# Reshaping a helical minibinder against the transporter PnuC

The binder covered a broad, largely helical surface of PnuC, the nicotinamide riboside transporter from Acetobacter. Aromatic and aliphatic side chains made up much of this surface, with polar and charged groups scattered among them. The 64-residue binder met it with two helices and a connecting loop.

Target sequence: MPSLEAAAVAINIAGVWLTARRNMMCWPVGMVGVILYLRQFYLWHLYGDMLLQAVYFIILGYGWYSWRTPKETQKTQGHFQSFIPSNLITQVALTACMSLPVGWVFSHFTDDPQPYIDSVLMCLSLLASLWTTQKYIENWYLWIFVDFIYAWLFLYRTDFLTASLYTIFTLLALFGAYTWKKEQI

Starting binder: DRELKRRLAALRRGQQRVRMMAIAFADDDDPSSPDRDLAIRILMRLNVIISRIILELQRELERQ

Co-folded model of the target and the binder:
């Protein structure tokens, strides 16, 4: 078993554990894990997933900066932000529209059996991840949609393990939205 | 071979989702919320399960 692949898994477990402990080191540990998977996907010619890891590296870096600046003056504003509805719809629509050219590239330069669906879900997942680092409650609503579609997609592909995983993610996202709304009041 | 790599990539996307959810549940000014602590414990267990599956897929890929 290659030690680098085992190290990537161990780093990911440590990163989530550090996140649970609210330790600032969860960000750089997560960024190292992303780099290791980026290299792995490059070697496997899975360039879509390689790009996904590269964008996650940037998102994690931004999250690290956001956590380093305590929001003591923001305590009076609550624990999260909300988009104006038109801004929310605009971002989702632009992301979905931008995913069409990405899907076209995937359909012609990769052997992805469903390149447009995968592209849309990947782009929306990245938007949701960005919203999570910025503390927008809409991150939960976008995750609910994305995870629900992923669950159906993997069920169709007869990948029942992954389908059940995303079903759990859908339920957790519903719970996440509930917990944030409860604390707003 | 190629299918195994895609399944591993899908599981890695799941790991990243676990991480983002854990961040969202942990990023709170109320550290005594039992609902968030439960969600974080569930996410930690899911992450371990996904990691075991990834290692099994990596071993299968090495045999090919």
């Amino acid at each position: 078993m290659p030690s680098l692949e085992a190290a990537a898994v161990a780093i990911n477990i440590a990163g989530v554990w550090l996140t649970a402990r609210r330790n600032m080191m969860c960000w750089p540990v997560g960024m190292v894990g992303v780099i290791l998977y980026l290299r792995q996907f490059y070697l496997w010619h899975l360039y879509g997933d390689m790009l996904l890891q590269a964008v996650y590296f940037i998102i994690l870096g931004y999250g690290w900066y956001s956590w380093r600046t305590p929001k003591e003056t923001q305590k009076t504003q609550g624990h999260f932000q909300s988009f104006i509805p038109s801004n929310l719809i605009t971002q989702v629509a632009l992301t979905a529209c931008m995913s069409l050219p990405v899907g076209w590239v995937f359909s012609h330069f990769t052997d992805d059996p469903q390149p447009y669906i995968d592209s849309v879900l990947m782009c929306l997942s990245l938007l949701a991840s960005l919203w999570t680092t910025q503390k927008y409650i809409e991150n939960w609503y976008l995750w609910i949609f994305v995870d629900f579609i992923y669950a159906w997609l993997f069920l169709y592909r007869t990948d029942f393990l992954t389908a059940s995983l995303y079903t759990i993610f859908t339920l957790l996202a519903l719970f996440g939205a509930y917990t944030w709304k409860k604390e707003q009041i | 071979d190629r299918e195994l790599k895609r399944r591993l990539a899908a599981l890695r996307r799941g790991q990243q989702r676990v991480r983002m959810m854990a961040i969202a549940f942990a990023d709170d000014d109320d550290p005594s919320s039992p609902d968030r602590d439960l969600a974080i414990r569930i996410l930690m267990r899911l992450n371990v399960i996904i990691s075991r599956i990834i290692l099994e897929l990596q071993r299968e890929l090495e045999r090919q």

All structures and outcomes here were computed, and none was tested experimentally. Each mutant was built on the current lead, initially the starting binder, and compared with it. Because changes came in groups, explanations for individual residues are inferences.

## The first helix and its neighbours

Q16L, R19M and M21V together left predicted affinity essentially unchanged, and the start remained the current lead. Binder Leu16 kept the contact with target Tyr56, while Met19 replaced arginine's hydrogen bonds to the target backbone with nonpolar contacts. The shorter Val21 retained target Trp140 but lost Phe169, Leu172 and Ala173, a loss this combination tolerated.

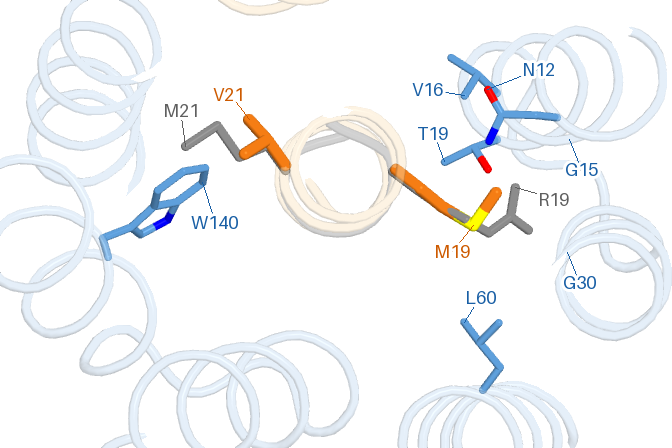
R19M and M21V near target Gly15, Val16, Gly30 and Trp140, with old side chains gray, new ones orange and target residues blue. Only one of the repeated predictions is pictured each time, with dashes for its possible hydrogen bonds; a bond that most other predictions lack is treated as absent in the text.

A mutant carrying M20R, R36Y and L55F was inferior by the score and was dropped. Binder Arg20 formed hydrogen bonds to target Ser129 and Thr133 but gave up methionine's contacts with Thr132 and Trp143. Tyr36 turned a salt bridge to target Glu183 into a hydrogen bond, and Phe55 lost leucine's hold on target Val9. The new bonds apparently did not make up for these losses.

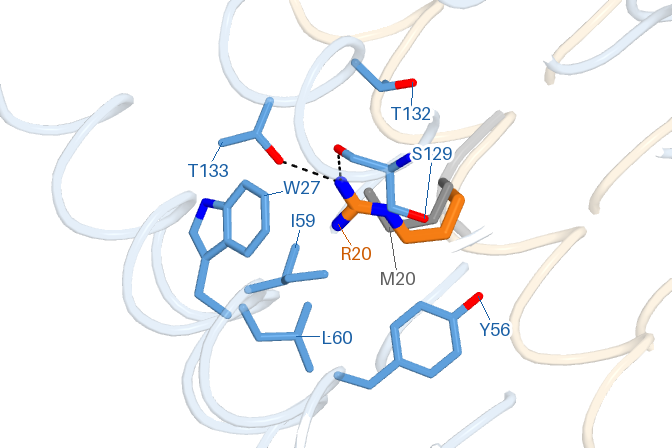
M20R among target Tyr56, Ser129, Thr132 and Thr133.

With R13V, S51L and Q58R, predicted affinity decreased. Binder Val13 could not keep arginine's salt bridge to target Asp49 and only grazed Leu52, possibly leaving that space underfilled. Leu51 added contact with target Val9 and Arg58 with Trp44, but several polar links along the binder's first helix disappeared. The changes were not kept.

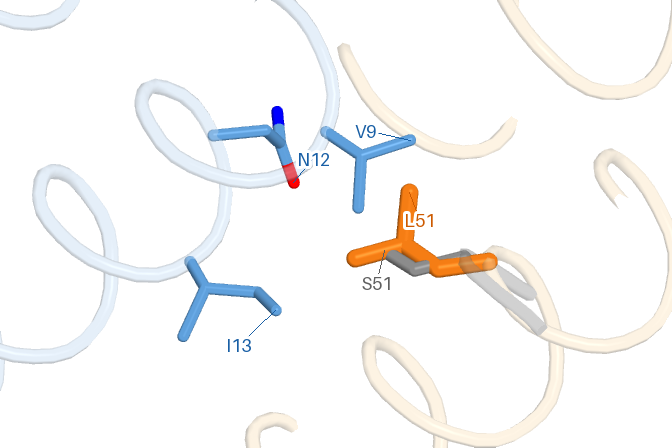
S51L beside target Val9, Asn12 and Ile13.

The pair R6E and Q15E scored about level with the current lead and did not replace it. Binder Glu6 lost arginine's salt bridge and backbone hydrogen bond to target Asp111, and Glu15 touched target Asn12 without hydrogen bonding to it. These interactions looked useful but seemed dispensable here.

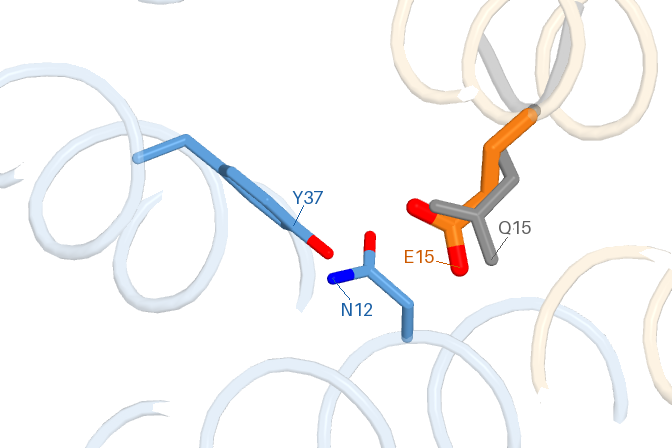
Q15E beside target Asn12 and Tyr37.

R13Y, A26G and D37A also made no clear difference to predicted affinity and were set aside. Like valine, binder Tyr13 lost the salt bridge to target Asp49, but it still lay against Leu52, reached Tyr150 and hydrogen bonded to Ser125. A large side chain with a polar tip may thus substitute for arginine. Gly26 lost contact with target Thr19, and binder position 37 had no stable partner before or after.

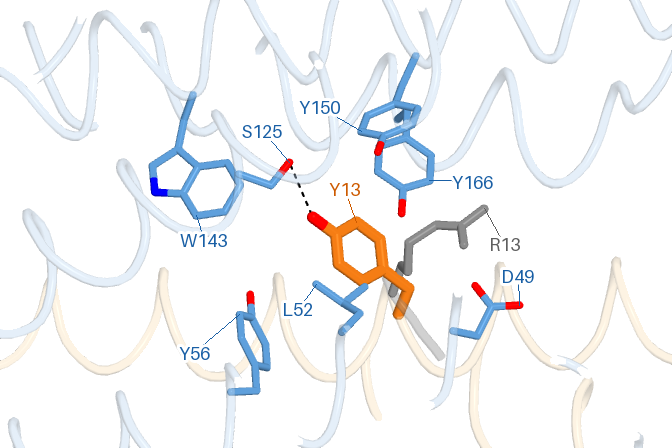
R13Y among target Asp49, Leu52, Ser125 and Tyr150.

Combining G14F, M21V and I40E gave a mutant that was inferior by the score, so the start stayed in place. Binder Phe14 reached target Thr162, Leu165, Tyr166 and Phe169, and Glu40 gained a salt bridge to target Arg22. Val21 again retained only target Trp140. Since M21V had been tolerated earlier, suspicion fell on its companions or the combination, although their added contacts did not explain the decline.

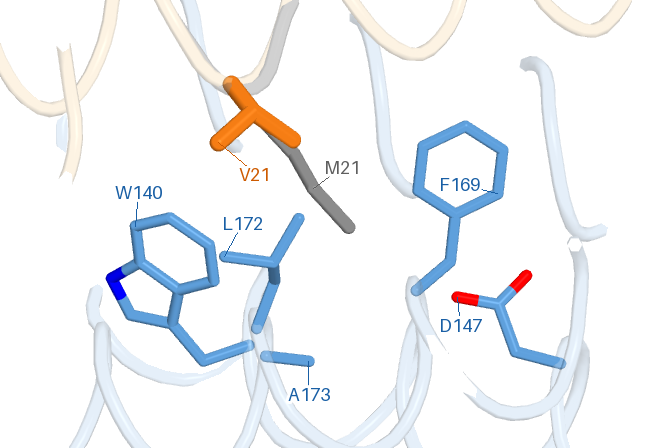
M21V near target Trp140, Phe169, Leu172 and Ala173.

## The loop and the central polar site

Predicted affinity increased with K5I and D28Y, and this mutant became the current lead. Binder Ile5 kept contact with target Trp44 and added Leu46, a hydrophobic pair well suited to a branched nonpolar side chain. In the loop, Asp28 had hydrogen bonded to target His79 but sat near the like-charged Glu183. Tyr28 removed that charge, lay against target Thr179, Trp180 and Glu183, and hydrogen bonded to the Thr179 backbone. Better packing, reduced repulsion or both may have helped.

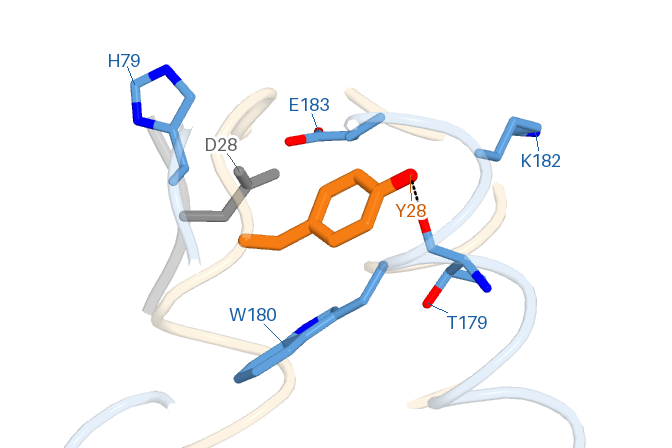
D28Y near target His79, Thr179, Trp180 and Glu183.

Adding G14A, M20E and S33D produced a mutant superior by the score, and all three were carried forward. Binder Ala14 settled against target Phe169, which glycine had only brushed; alanine also generally stabilizes a helix. Glu20 hydrogen bonded to target Ser129 while keeping contact with Trp143, combining a polar tip with a short nonpolar stem. Asp33 formed a salt bridge to target Lys182, where serine had lacked a partner. Meanwhile, binder Tyr28 lost its hold on target Thr179.

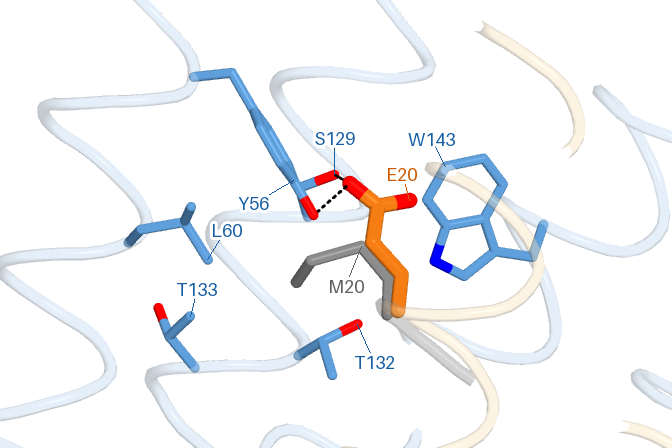
M20E among target Ser129, Thr132 and Trp143.

I23T with S51N left the score about where it was, and neither was retained. Binder Thr23 touched target Thr19 and Trp27 just as isoleucine had, so a smaller branched residue seemed adequate. Asn51 firmed up contact with target Val9 and hydrogen bonded to Asn12, without an evident net benefit.

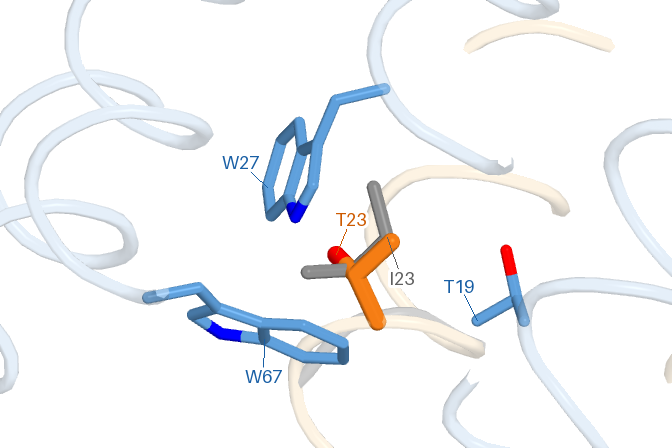
I23T beside target Thr19, Trp27 and Trp67.

Y28D and D33S, both returns to starting residues, decreased predicted affinity and were discarded. Binder Ser33 lost the salt bridge to target Lys182, while position 28 made only marginal contact as either residue. This supported the value of at least one of the earlier loop changes, with the salt bridge offering the most visible explanation.

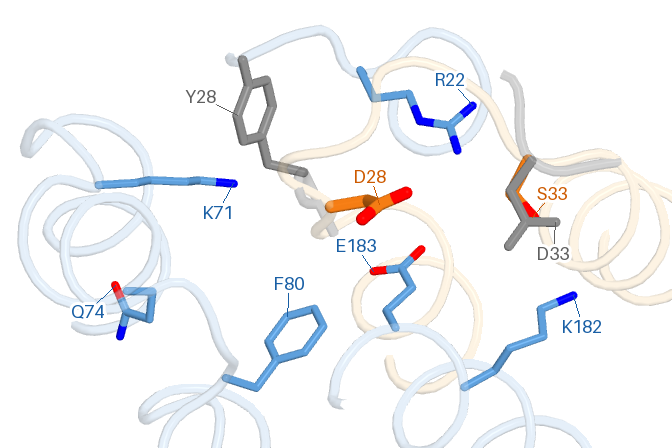
Y28D and D33S near target Arg22, Lys71, Lys182 and Glu183.

## Contacts along both helices

A mutant with R19F, P31M and E62M was comparable by the score and was not adopted. Binder Phe19 exchanged hydrogen bonds to the target backbone for contacts with Val16, Gly30 and Leu60, while staying against Gly15. As with methionine earlier, nonpolar bulk seemed an acceptable substitute. Met31 found no stable partner, and Met62 touched target Pro2.

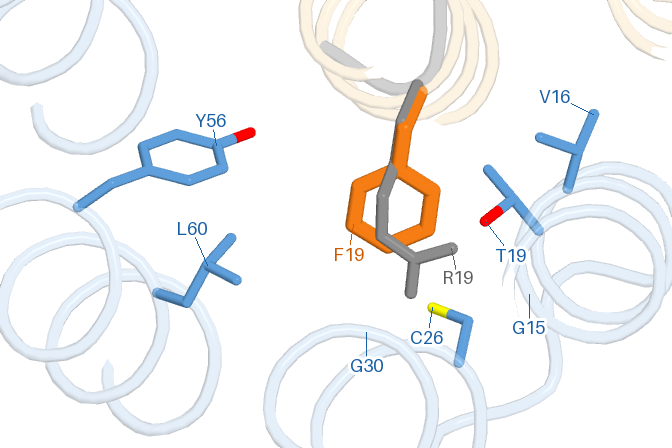
R19F among target Gly15, Val16, Gly30 and Leu60.

R2Y, D33H and L46F lowered predicted affinity, leaving the current lead unchanged. Binder Tyr2 touched target Asp111 but could not form arginine's salt bridge, and binder Arg6 lost its bridge there too. His33 gave up target Lys182 for a hydrogen bond to Glu183, while Phe46 traded target Leu165 and Phe169 for Ile168. For a second time, removing binder Asp33 accompanied a decline, though other losses could have contributed.

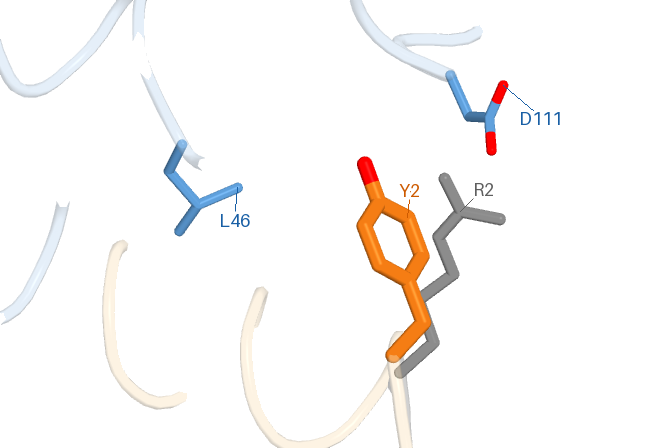
R2Y beside target Leu46 and Asp111.

The R17T and A39M mutant was inferior by the score and was rejected. Binder Arg17 had rested against target Trp143 and Phe169 while forming a salt bridge to Asp147, using both its long stem and its charged tip. Threonine kept the aromatic contacts but lost the bridge, and binder Glu20 lost its hydrogen bond to target Ser129. Met39 simply retained alanine's contact with target Phe175, making position 17 the likelier cause.

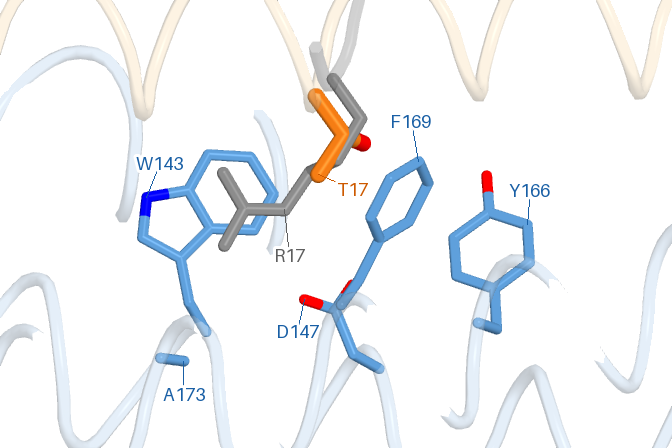
R17T among target Trp143, Asp147 and Phe169.

Predicted affinity fell with E20F, F25W and S51W, and none was kept. Binder Phe20 gained contacts with target Tyr56, Ile59 and Leu60 but lost Trp143 and the hydrogen bond to Ser129. Trp25 added target Thr179, and Trp51 rested against Val9. However, the hydrogen bond from the backbone of binder Ala24 to target Trp180 disappeared, suggesting that the extra bulk disturbed the fit.

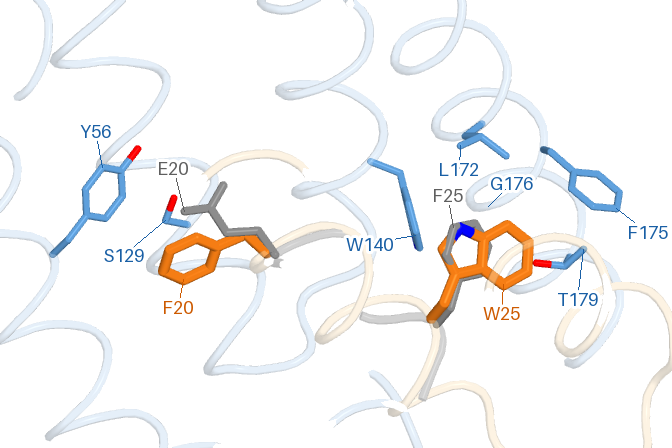
E20F and F25W near target Tyr56, Ser129, Trp140, Phe175 and Thr179.

## Aromatic patches and nearby polar groups

R12Y, N47D and R52E increased predicted affinity, and this mutant took over as the current lead. Binder Tyr12 gave up arginine's salt bridge to target Glu5 but kept its contacts with Tyr37, Gln40, Phe41 and Trp44. An aromatic ring plausibly suited this ring-rich patch better. Asp47 preserved the hydrogen bond to target Asn12 and added contacts with Ile13 and Val16. Position 52 had no stable partner either way, so any effect there was probably indirect.

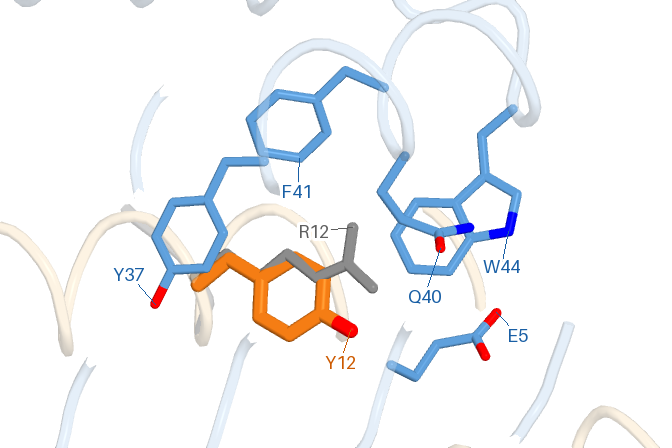
R12Y among target Glu5, Tyr37, Gln40, Phe41 and Trp44.

E20S, D35M and M44R together were inferior by the score and were not carried forward. Binder Ser20, though polar, lost the hydrogen bond to target Ser129 and hardly reached Trp143, so length seemed to matter. Met35 spread over target Phe175, Tyr178 and Thr179 at the expense of a salt bridge to Lys182. Arg44 kept contact with target Trp17 but brought a charge to a site previously served by a nonpolar residue.

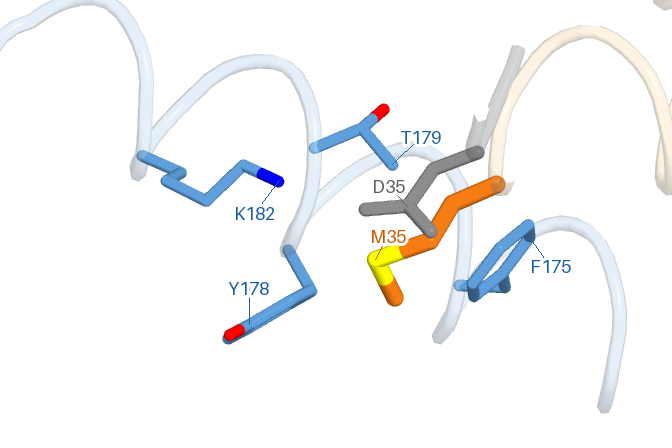
D35M near target Phe175, Tyr178, Thr179 and Lys182.

With R7H, L8Y and A24P, predicted affinity decreased sharply, and the current lead stood. Binder His7 reduced a salt bridge with target Asp159 to a hydrogen bond, while Tyr8 stayed against target Trp44. Pro24 kept alanine's links to target Trp140 and Trp180 and added Thr132. These modest shifts did not explain so large a drop. Proline lacks the amide hydrogen needed within a helix, so strain near the end of the binder's first helix was one possibility.

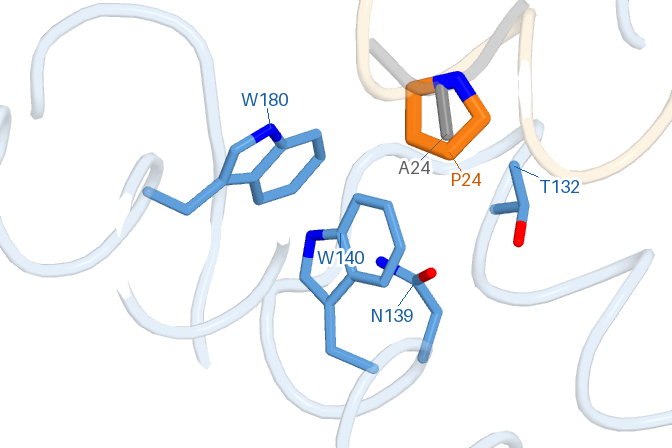
A24P among target Thr132, Trp140 and Trp180.

A mutant bearing E20R, M21Q and A22L was inferior by the score and was dropped. Binder Arg20 still touched target Ser129 and Trp143 but lacked glutamate's hydrogen bond. Gln21 put a polar amide among hydrophobic residues, trading side-chain contact with target Phe169 for a bond to its backbone. Leu22 added target Val16 and Ala20, while binder Arg19 lost its links to target Asn12 and Gly30, perhaps through crowding.

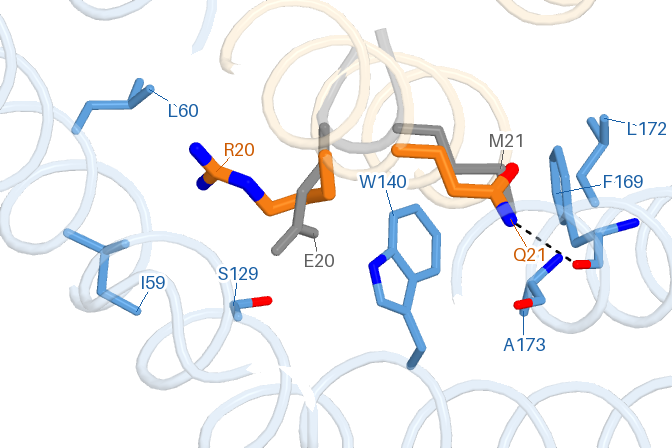
E20R and M21Q near target Ser129, Trp140, Phe169 and Leu172.

## What the target favored

The best design carried K5I, R12Y, G14A, M20E, D28Y, S33D, N47D and R52E. It was far superior to the start by the score, and its interface was predicted with confidence.

Final binder: DRELIRRLAALYRAQQRVREMAIAFADYDDPSDPDRDLAIRILMRLDVIISEIILELQRELERQ

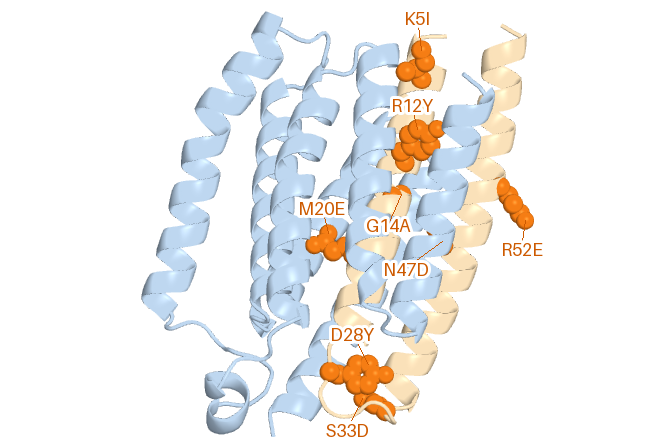
The final complex, with the target pale blue, the binder pale orange and side chains that differ from the start shown as orange spheres.

The predictions favored nonpolar or aromatic side chains against the target's aromatic patches: binder Ile5 and Tyr12 around target Trp44 and Phe41, and a small Ala14 against Phe169. Binder Met21 and Phe25 covered target Trp140 and its neighbours, while the second helix supplied hydrophobic contacts along target Leu161 to Phe175.

They also favored well-placed charges: binder Arg17 toward target Asp147, Asp33 and Asp35 toward Lys182, and Asp47 toward Asn12. At binder position 20, glutamate reached both target Ser129 and Trp143, whereas every mutant with arginine, phenylalanine or serine there fared worse. Tyrosine was preferred at loop position 28, although it kept no firm contact in the final model. Positions 6, 15, 16, 19 and 23 appeared more permissive.

With the caution that no change was tested alone, the predictions argued against proline at binder position 24, short side chains at 13 and 17, large hydrophobic residues at 51, and removal of the acids facing target Lys182. Extra contacts were repeatedly insufficient to raise predicted affinity, and the favored designs matched each side chain's size and polarity to its own patch of the target.